A small helical protein offers a binder an awkward trade: its polar groups are already satisfied by water, so each one that gets buried needs a new partner, and any exposed hydrocarbon has to be matched closely in shape. The target here is an XRE-family helix-turn-helix DNA-binding transcriptional regulator from Clostridium, and the binder is a nanobody. Every structure and binding verdict below comes from computation rather than experiment.

Target sequence: MINIGKNLKDYREKSNLTQQQVADAIGVSKGAIGHWENNVRSVNLVIIERLAKLYSTSASSLIGDENYKIKTSENVNLLDKIILDLANEGYFQDDKGFEDLDKSHKQILIGALNSHIKKILNK

Starting nanobody: QVQLQESGGGLVQAGGSLRLSCAASGRTFSINAMGWFRQAPGKEREFVAAIHLEFGVTKYVDSVKGRFTISRDNSKNTVYLEMNSLKPEDTAVYYCGASRKWLGNSDSVEEVDYWGQGTQVTVSS

A model of the two together, with the target as the first chain:
């Protein structure tokens, strides 16, 4: 991800907002805004979409089209992949669901869910 | 598509207060920001204050900071401008503006999609 932080800063300044105002608006710390704008930490797609809405632009315009394609590719949901793999192996047929999985497969899905939660919350 | 109705203007002595209201109707789901602008006689329309309707972020022109407060009531699709410590130089026609974009800079006049009719505010010395 090249120069996404500069794009974030440029759009914030064009919107005439301080880092603190943005932080308050989207529910993060001022430090998080600074780390994203200085490329110290990666920013997930959920945060990018909220910033784009705040700055009255699209996510692809905010971070650049090539970076947006990369970011959406990086955010392929592991939970969805595991669900599809299990479905391809014959699970979930005949209205069967999570409760019908054996213990091992339940634990795999729980792990993927926890990973997805951390990813959404940018942890 | 969006109609804006201002109210609350009038004549007040210097140091006094007024509260302006702007009610939005029509296709209000399409607007993201509302704001107040003013035009003194012989001057161009200038930005006063704006508020982001979803995020609640506010912005003010420097000359009104600490004296004016913009707020919103989304249940009524209405924004307010509380004007305190009014000065004769605040005398102007005040216009409500609404936009599909954020209105947070001094050149925001060009970003306004919908204008109200204006309400006169006169501050006597």
């Amino acid at each position: 991800m090249i120069n996404i932080g500069k794009n974030l800063k440029d759009y914030r300044e064009k919107s005439n907002l301080t880092q603190q105002q943005v932080a308050d608006a989207i529910g993060v710390s001022k430090g998080a805004i600074g780390h994203w704008e200085n490329n110290v930490r990666s920013v997930n797609l959920v945060i990018i979409e909220r910033l784009a809405k705040l700055y009255s632009t699209s996510a692809s315009s905010l971070i650049g089209d090539e970076n947006y394609k990369i970011k959406t590719s990086e955010n392929v949901n592991l939970l969805d992949k595991i669900i599809l793999d299990l479905a391809n192996e014959g699970y979930f047929q005949d209205d069967k669901g999570f409760e019908d999985l054996d213990k091992s497969h339940k634990q795999i899905l729980i792990g993927a869910l926890n990973s997805h939660i951390k990813k959404i919350l940018n942890k | 598509q969006v109609q804006l109705q201002e109210s609350g203007g009038g004549l007040v002595q210097a140091g006094g207060s007024l509260r302006l209201s702007c009610a939005a109707s029509g296709r209000t789901f399409s607007i993201n920001a509302m704001g107040w602008f003013r035009q003194a006689p012989g001057k161009e329309r200038e930005f006063v204050a704006a508020i982001h309707l979803e995020f609640g972020v506010t912005k003010y022109v420097d000359s009104v900071k600490g004296r004016f407060t913009i707020s919103r009531d989304n249940s009524k699709n209405t924004v307010y401008l509380e004007m305190n410590s009014l000065k004769p130089e605040d005398t102007a026609v005040y216009y409500c503006g609404a936009s599909r974009k954020w209105l947070g800079n001094s050149d925001s006049v060009e970003e306004v999609d919908y204008w109200g009719q204006g309400t006169q505010v006169t501050v006597s010395s």

Residues are numbered sequentially along each chain, not by an antibody scheme. Mutations are always in the nanobody, and each mutant is compared with the parent, the best design so far.

The first mutant is His52Asn/Thr58Ser/Lys59Asp, all in CDR2. The starting design has no reliable placement on the target, so the old residues have no assignable partners. If you make these mutations, predicted binding goes down. The mutant's placement is also uncertain, leaving no contacts to explain the drop.

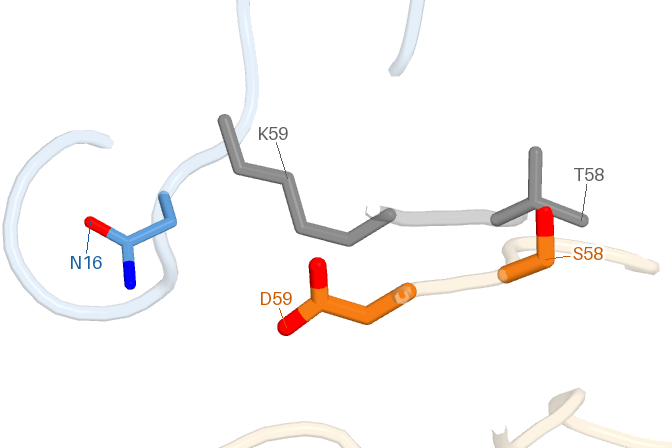
Lys59Asp and Thr58Ser near target Asn16, with old side chains in gray, new ones in orange and target residues in blue. Here and below, any dashes link polar atoms that lie close in one sampled model; a bond that most other predictions lack is treated as absent in the text.

Trp102Leu shrinks a CDR3 aromatic whose contacts are likewise unknown. This variant shows reduced predicted binding. Leucine offers less surface and no ring NH, but without a trustworthy pose the cause stays open.

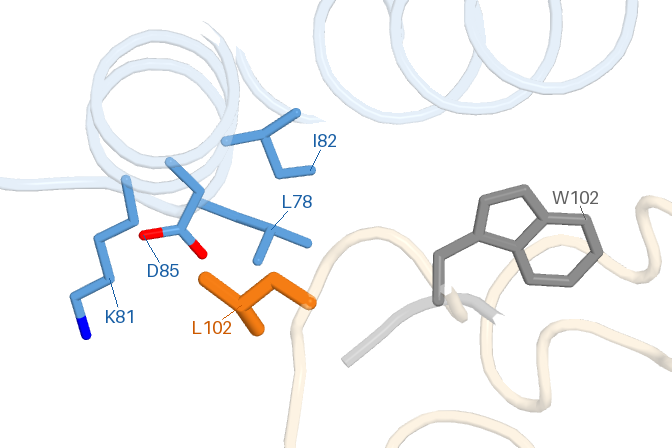
Trp102Leu, with the old binder laid onto the new pose, near target Leu78, Lys81, Ile82 and Asp85.

Ser106Asp puts a negative charge on another CDR3 position with no known partner. It may render the binder far more potent, according to the prediction, and the mutant becomes the parent. A defined pose now emerges, with Asp106 hydrogen-bonded to Asn16 in a target loop. A carboxylate is a good acceptor and reaches farther than serine's hydroxyl, which plausibly lets it anchor CDR3.

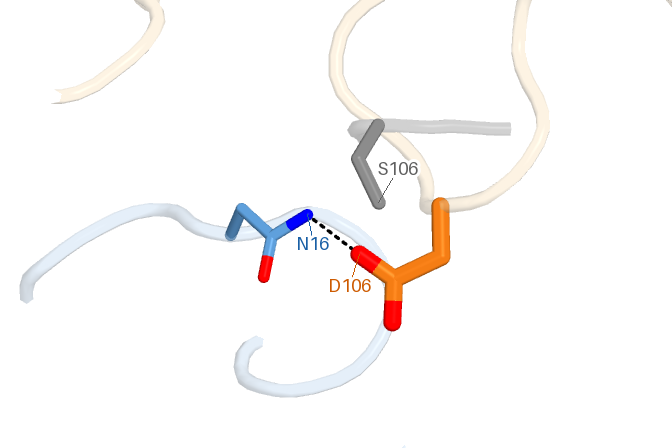
Ser106Asp, with the old binder laid onto the new pose, beside target Asn16.

Phe55Val/Thr58Ile/Gly104Thr alters both loops. In CDR2, Phe55 rests on the target's helical residues Ala25, Lys53 and Leu54, and the Thr58 backbone hydrogen-bonds to target Gln21. In CDR3, the Gly104 backbone bonds to target Asn16. These mutations severely undermine the modelled interaction, and the pose becomes unreliable. Lost ring packing or crowding at the glycine could be responsible, but this mutant cannot separate them.

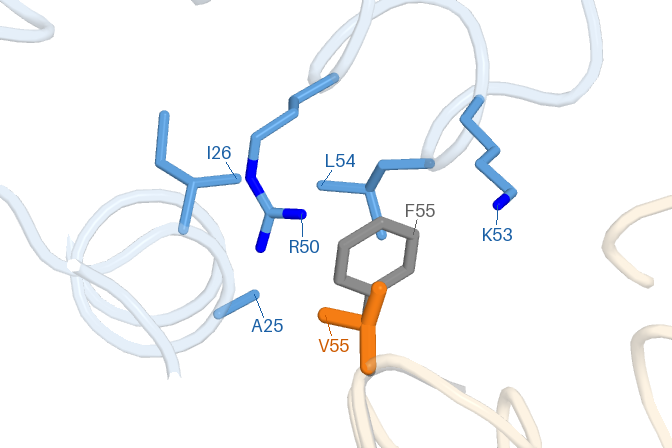
Phe55Val, with the variant laid onto the earlier pose, among target Ala25, Ile26, Arg50, Lys53 and Leu54.

Asp106Pro replaces the carboxylate that bonds to target Asn16. The prediction classes it as affinity-reducing. Proline makes no lasting target contact, and binder Val57 loses its packing on target Gln21 and Leu54. Binder Lys59 and Asn105 gain hydrogen bonds to the backbones of target Asn16 and Lys14, respectively, but apparently these do not repay the losses. The parent keeps Asp106.

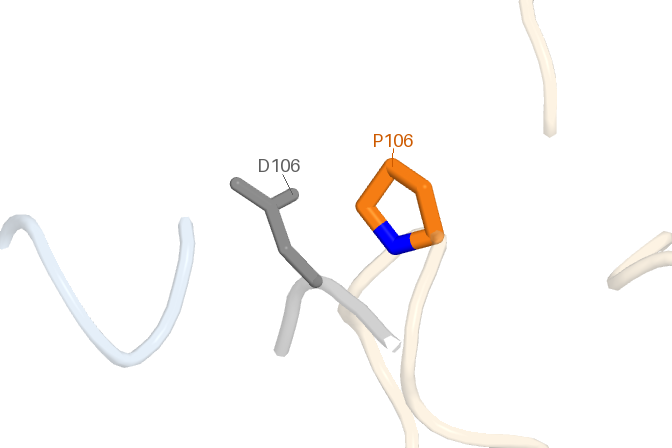
Asp106Pro, with the old binder laid onto the new pose and no target residue close enough to draw.

In Asn32Lys/Asn105Thr/Ser108Ala, Asn32 of CDR1 and Ser108 of CDR3 have no consistent target partner, while Asn105 only grazes target Lys14, Ser15 and Asn16. The computed verdict is stabilizing for binding, and all three mutations pass into the new parent. Thr105 grazes the same residues, and Lys32 and Ala108 still make no regular contact. The contacts do not explain the gain, and no single mutation can take the credit.

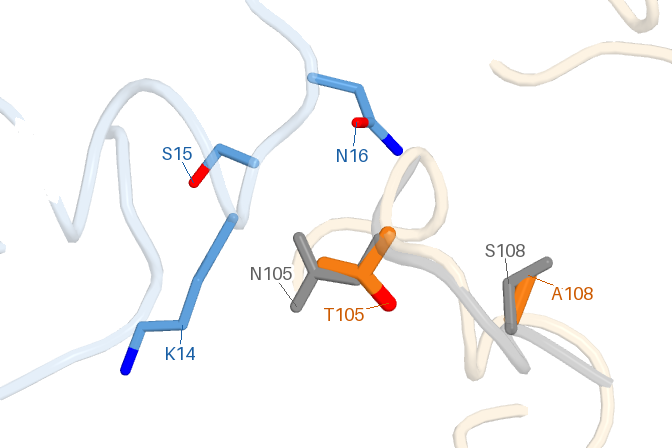
Asn105Thr and Ser108Ala, with target Lys14, Ser15 and Asn16.

Phe55Ile/Val57Pro/Gly104Arg changes the ring on the helical patch, the valine lying against target Leu17 and Leu54, and the glycine bonded to target Asn16. If you make this combination, predicted binding falls sharply. No dependable pose remains. Isoleucine is smaller than the ring, proline restricts the backbone and arginine adds bulk, so any of them might contribute.

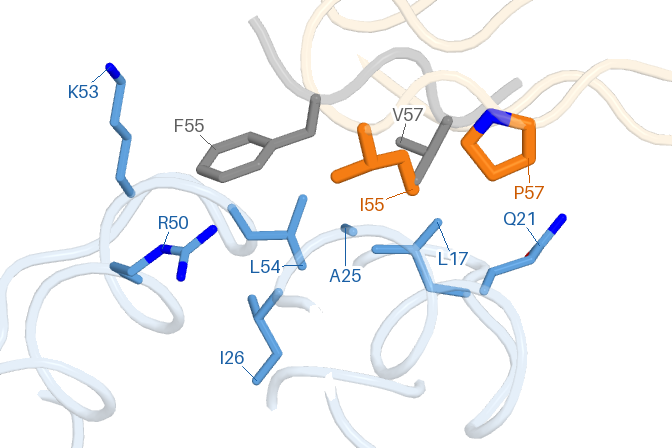
Phe55Ile and Val57Pro, with target Leu17, Gln21, Ala25, Ile26, Arg50, Lys53 and Leu54.

Trp102His concerns a residue whose partners are now visible. The tryptophan packs against target Ser15 and Leu17, donates a hydrogen bond to the Ser15 backbone, and bonds through its own backbone to target Ser56. The variant shows greatly reduced predicted binding and has no reliable pose. Histidine retains a ring NH, but probably cannot match the indole's reach and nonpolar area. Leucine's earlier result is compatible with a need for both.

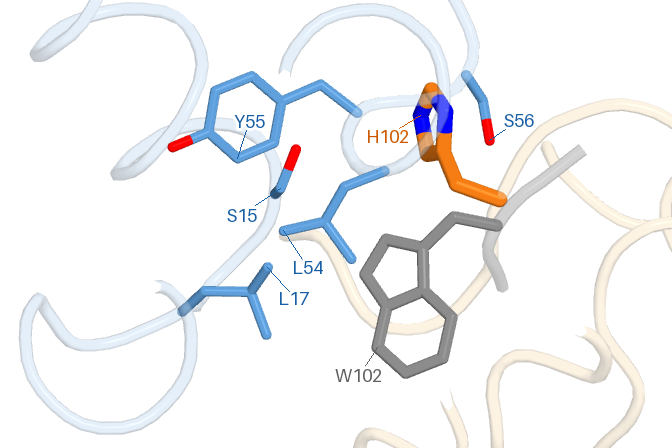
Trp102His beside target Ser15, Leu17, Leu54, Tyr55 and Ser56.

Gly104Asp adds a side chain where the binder's backbone bonds to target Asn16. This mutation is predicted to render the binder far less potent, and the pose is no longer well defined. The close backbone approach may leave no room for a side chain, or the loop may need a conformation that glycine alone adopts easily.

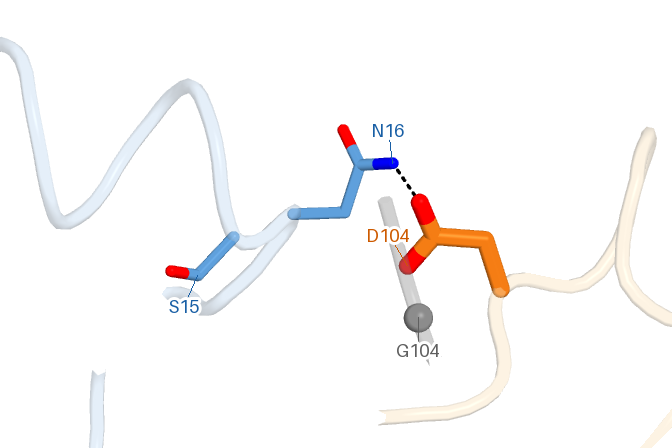
Gly104Asp beside target Ser15 and Asn16.

Thr105Phe enlarges a residue that merely brushes target Lys14, Ser15 and Asn16. With this mutation, the computed interaction is weakened. Phe105 does pack against target Lys14, Ser15 and Ser56, so extra contact is not enough. Perhaps the ring covers polar groups without replacing their hydrogen bonds to water.

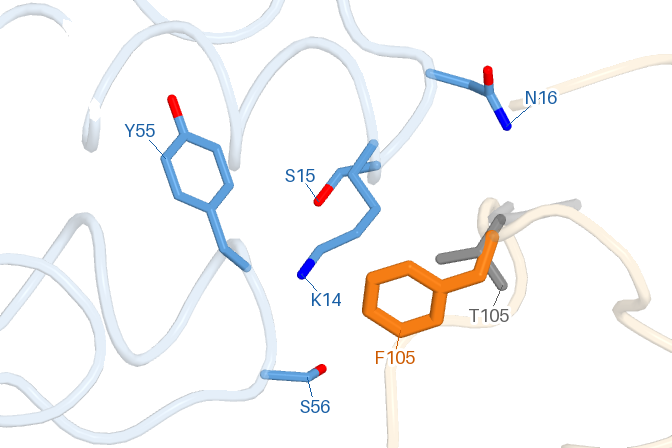
Thr105Phe with target Lys14, Ser15, Asn16, Tyr55 and Ser56.

Phe55Val, now on its own, trims the side chain lying across target Ala25, Lys53 and Leu54. Its predicted classification is strongly affinity-reducing, and the binder cannot be placed with confidence. Valine is probably too short to span the methyl group, lysine stem and leucine that the ring covers. This mutation could thus account for the earlier result with Phe55Val/Thr58Ile/Gly104Thr, though it does not clear the other two.

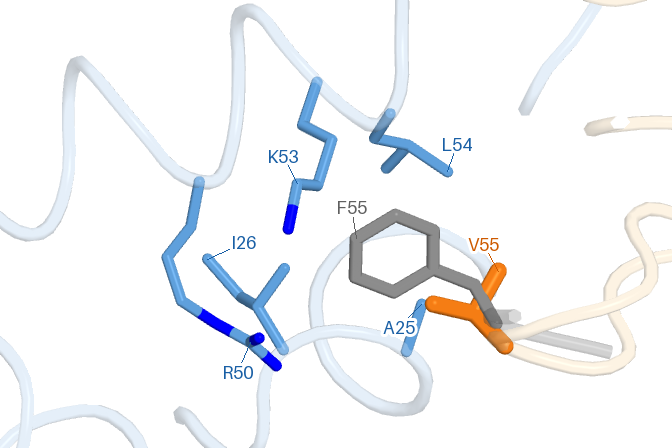
Phe55Val, with the variant laid onto the earlier pose, facing target Ala25, Ile26, Arg50, Lys53 and Leu54.

Glu54Trp replaces a CDR2 glutamate that both packs against target Lys53 and forms a salt bridge with it. The computed verdict is heavily destabilizing for binding, with no settled pose. Tryptophan can lie against a lysine but cannot neutralize it, so the lost charge pair, the added bulk or both are likely causes.

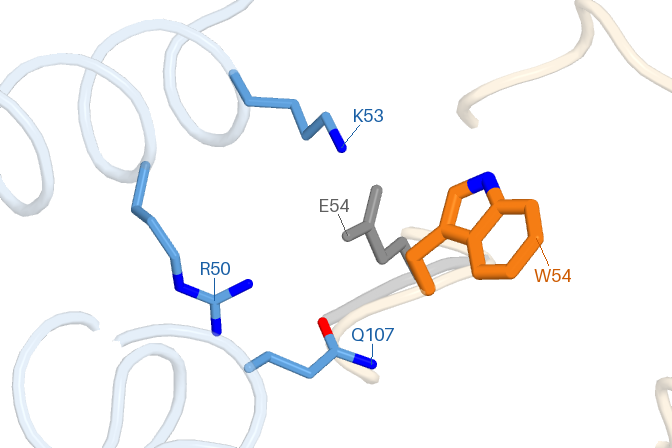
Glu54Trp, with the variant laid onto the earlier pose, near target Arg50, Lys53 and Gln107.

Phe55Leu/Val57Ile/Asp106Glu preserves each residue's broad chemical class. Phe55 covers the helical patch, Val57 touches target Leu17 and Leu54, and Asp106 bonds to target Asn16. If you make these three mutations, predicted binding drops steeply, and the pose becomes uncertain. Shape and length seem to matter as well as class, although the blame cannot yet be assigned.

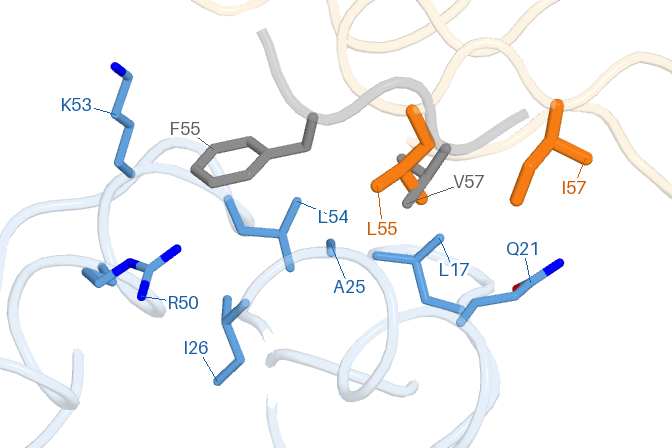
Phe55Leu and Val57Ile, with target Leu17, Gln21, Ala25, Ile26, Arg50, Lys53 and Leu54.

Phe55Leu alone changes just the residue on target Ala25, Lys53 and Leu54. The variant shows much weaker predicted binding and again lacks a credible pose. Since both leucine and valine fall short, the patch probably needs a broad, flat ring rather than hydrophobicity alone. The individual effects of Val57Ile and Asp106Glu remain unknown.

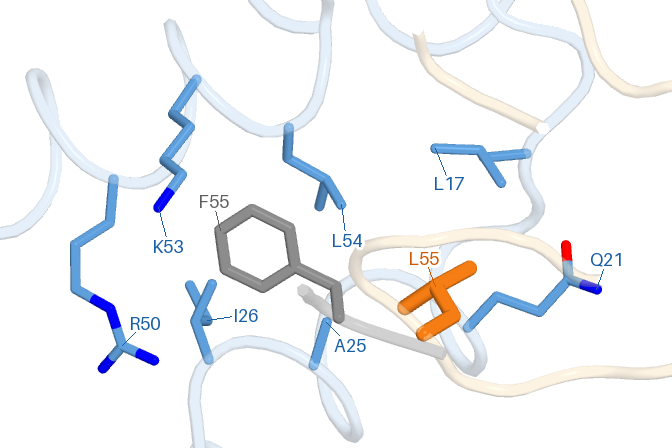
Phe55Leu among target Leu17, Gln21, Ala25, Ile26, Arg50, Lys53 and Leu54.

Gly104Tyr places an aromatic group at the binder's backbone contact with target Asn16. It may render the binder much less potent, by this prediction, and no firm pose survives. Side chains as different as aspartate and tyrosine fare alike, suggesting that the difficulty is having one here at all. The combinations containing Thr104 and Arg104 agree, without proving the point.

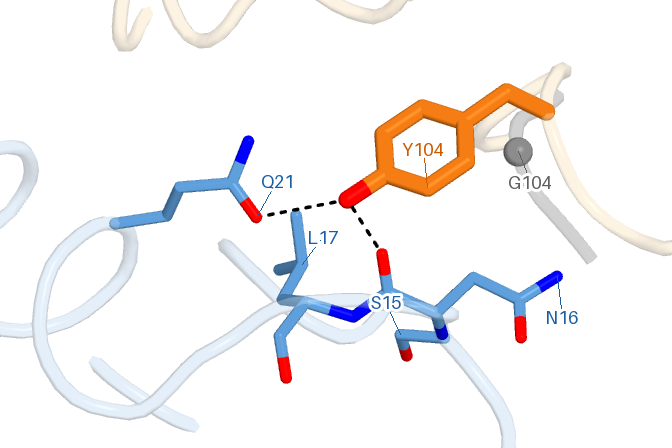
Gly104Tyr near target Ser15, Asn16, Leu17 and Gln21.

Lys59His exchanges a flexible CDR2 side chain that leans on target Asn16. Due to this mutation, the predicted interaction is reinforced, and the mutant becomes the parent. His59 keeps the packing and adds a hydrogen bond to the Asn16 backbone. Lysine made such a bond in the Asp106Pro mutant, but a more rigid ring may hold its donor in place at lower cost.

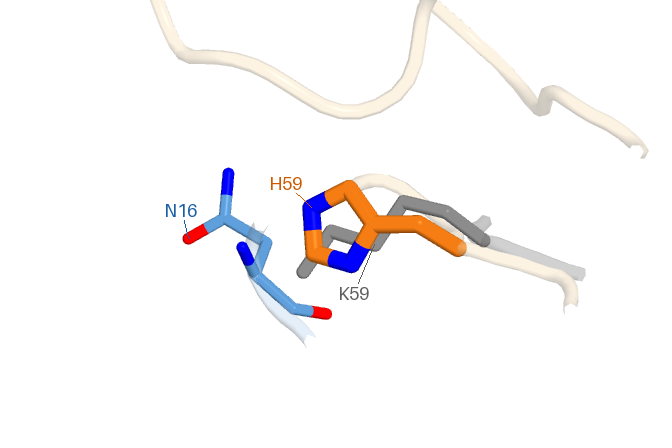
Lys59His beside target Asn16.

The best design overall is therefore Asn32Lys/Lys59His/Asn105Thr/Ser106Asp/Ser108Ala. Its predicted binding is far better than that of the start, although the modelled interface is only moderately certain.

Final nanobody: QVQLQESGGGLVQAGGSLRLSCAASGRTFSIKAMGWFRQAPGKEREFVAAIHLEFGVTHYVDSVKGRFTISRDNSKNTVYLEMNSLKPEDTAVYYCGASRKWLGTDDAVEEVDYWGQGTQVTVSS

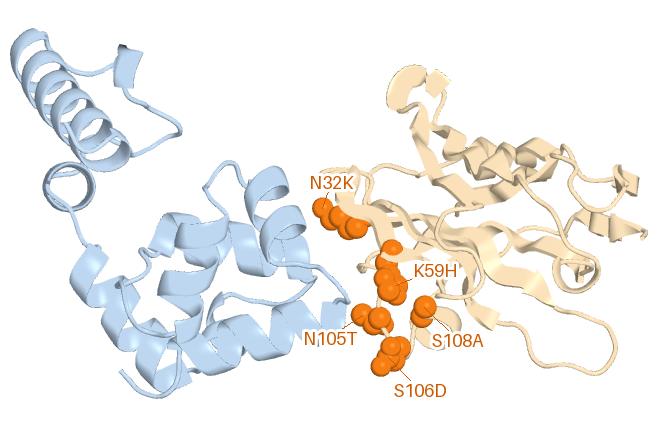
The whole final complex, with the target in pale blue, the binder in pale orange and side chains that differ from the start as orange spheres.

For this target, the predictions favor a binder that surrounds the Asn16 loop with hydrogen bonds: a short carboxylate at binder position 106, histidine at 59, and glycine at 104 to bring the backbone close. They favor a large indole at 102 against target Ser15 and Leu17, a flat aromatic at 55 over target Ala25, Lys53 and Leu54, and an acid at 54 paired with target Lys53. The binder's Val57 packing, Thr58 backbone bond to target Gln21 and Lys101 contact with target Ser56 complete the modelled interface, though none is tested alone. The predictions argue against shrinking either aromatic, adding a side chain at 104, putting proline at 106, or placing bulky rings at 54 or 105.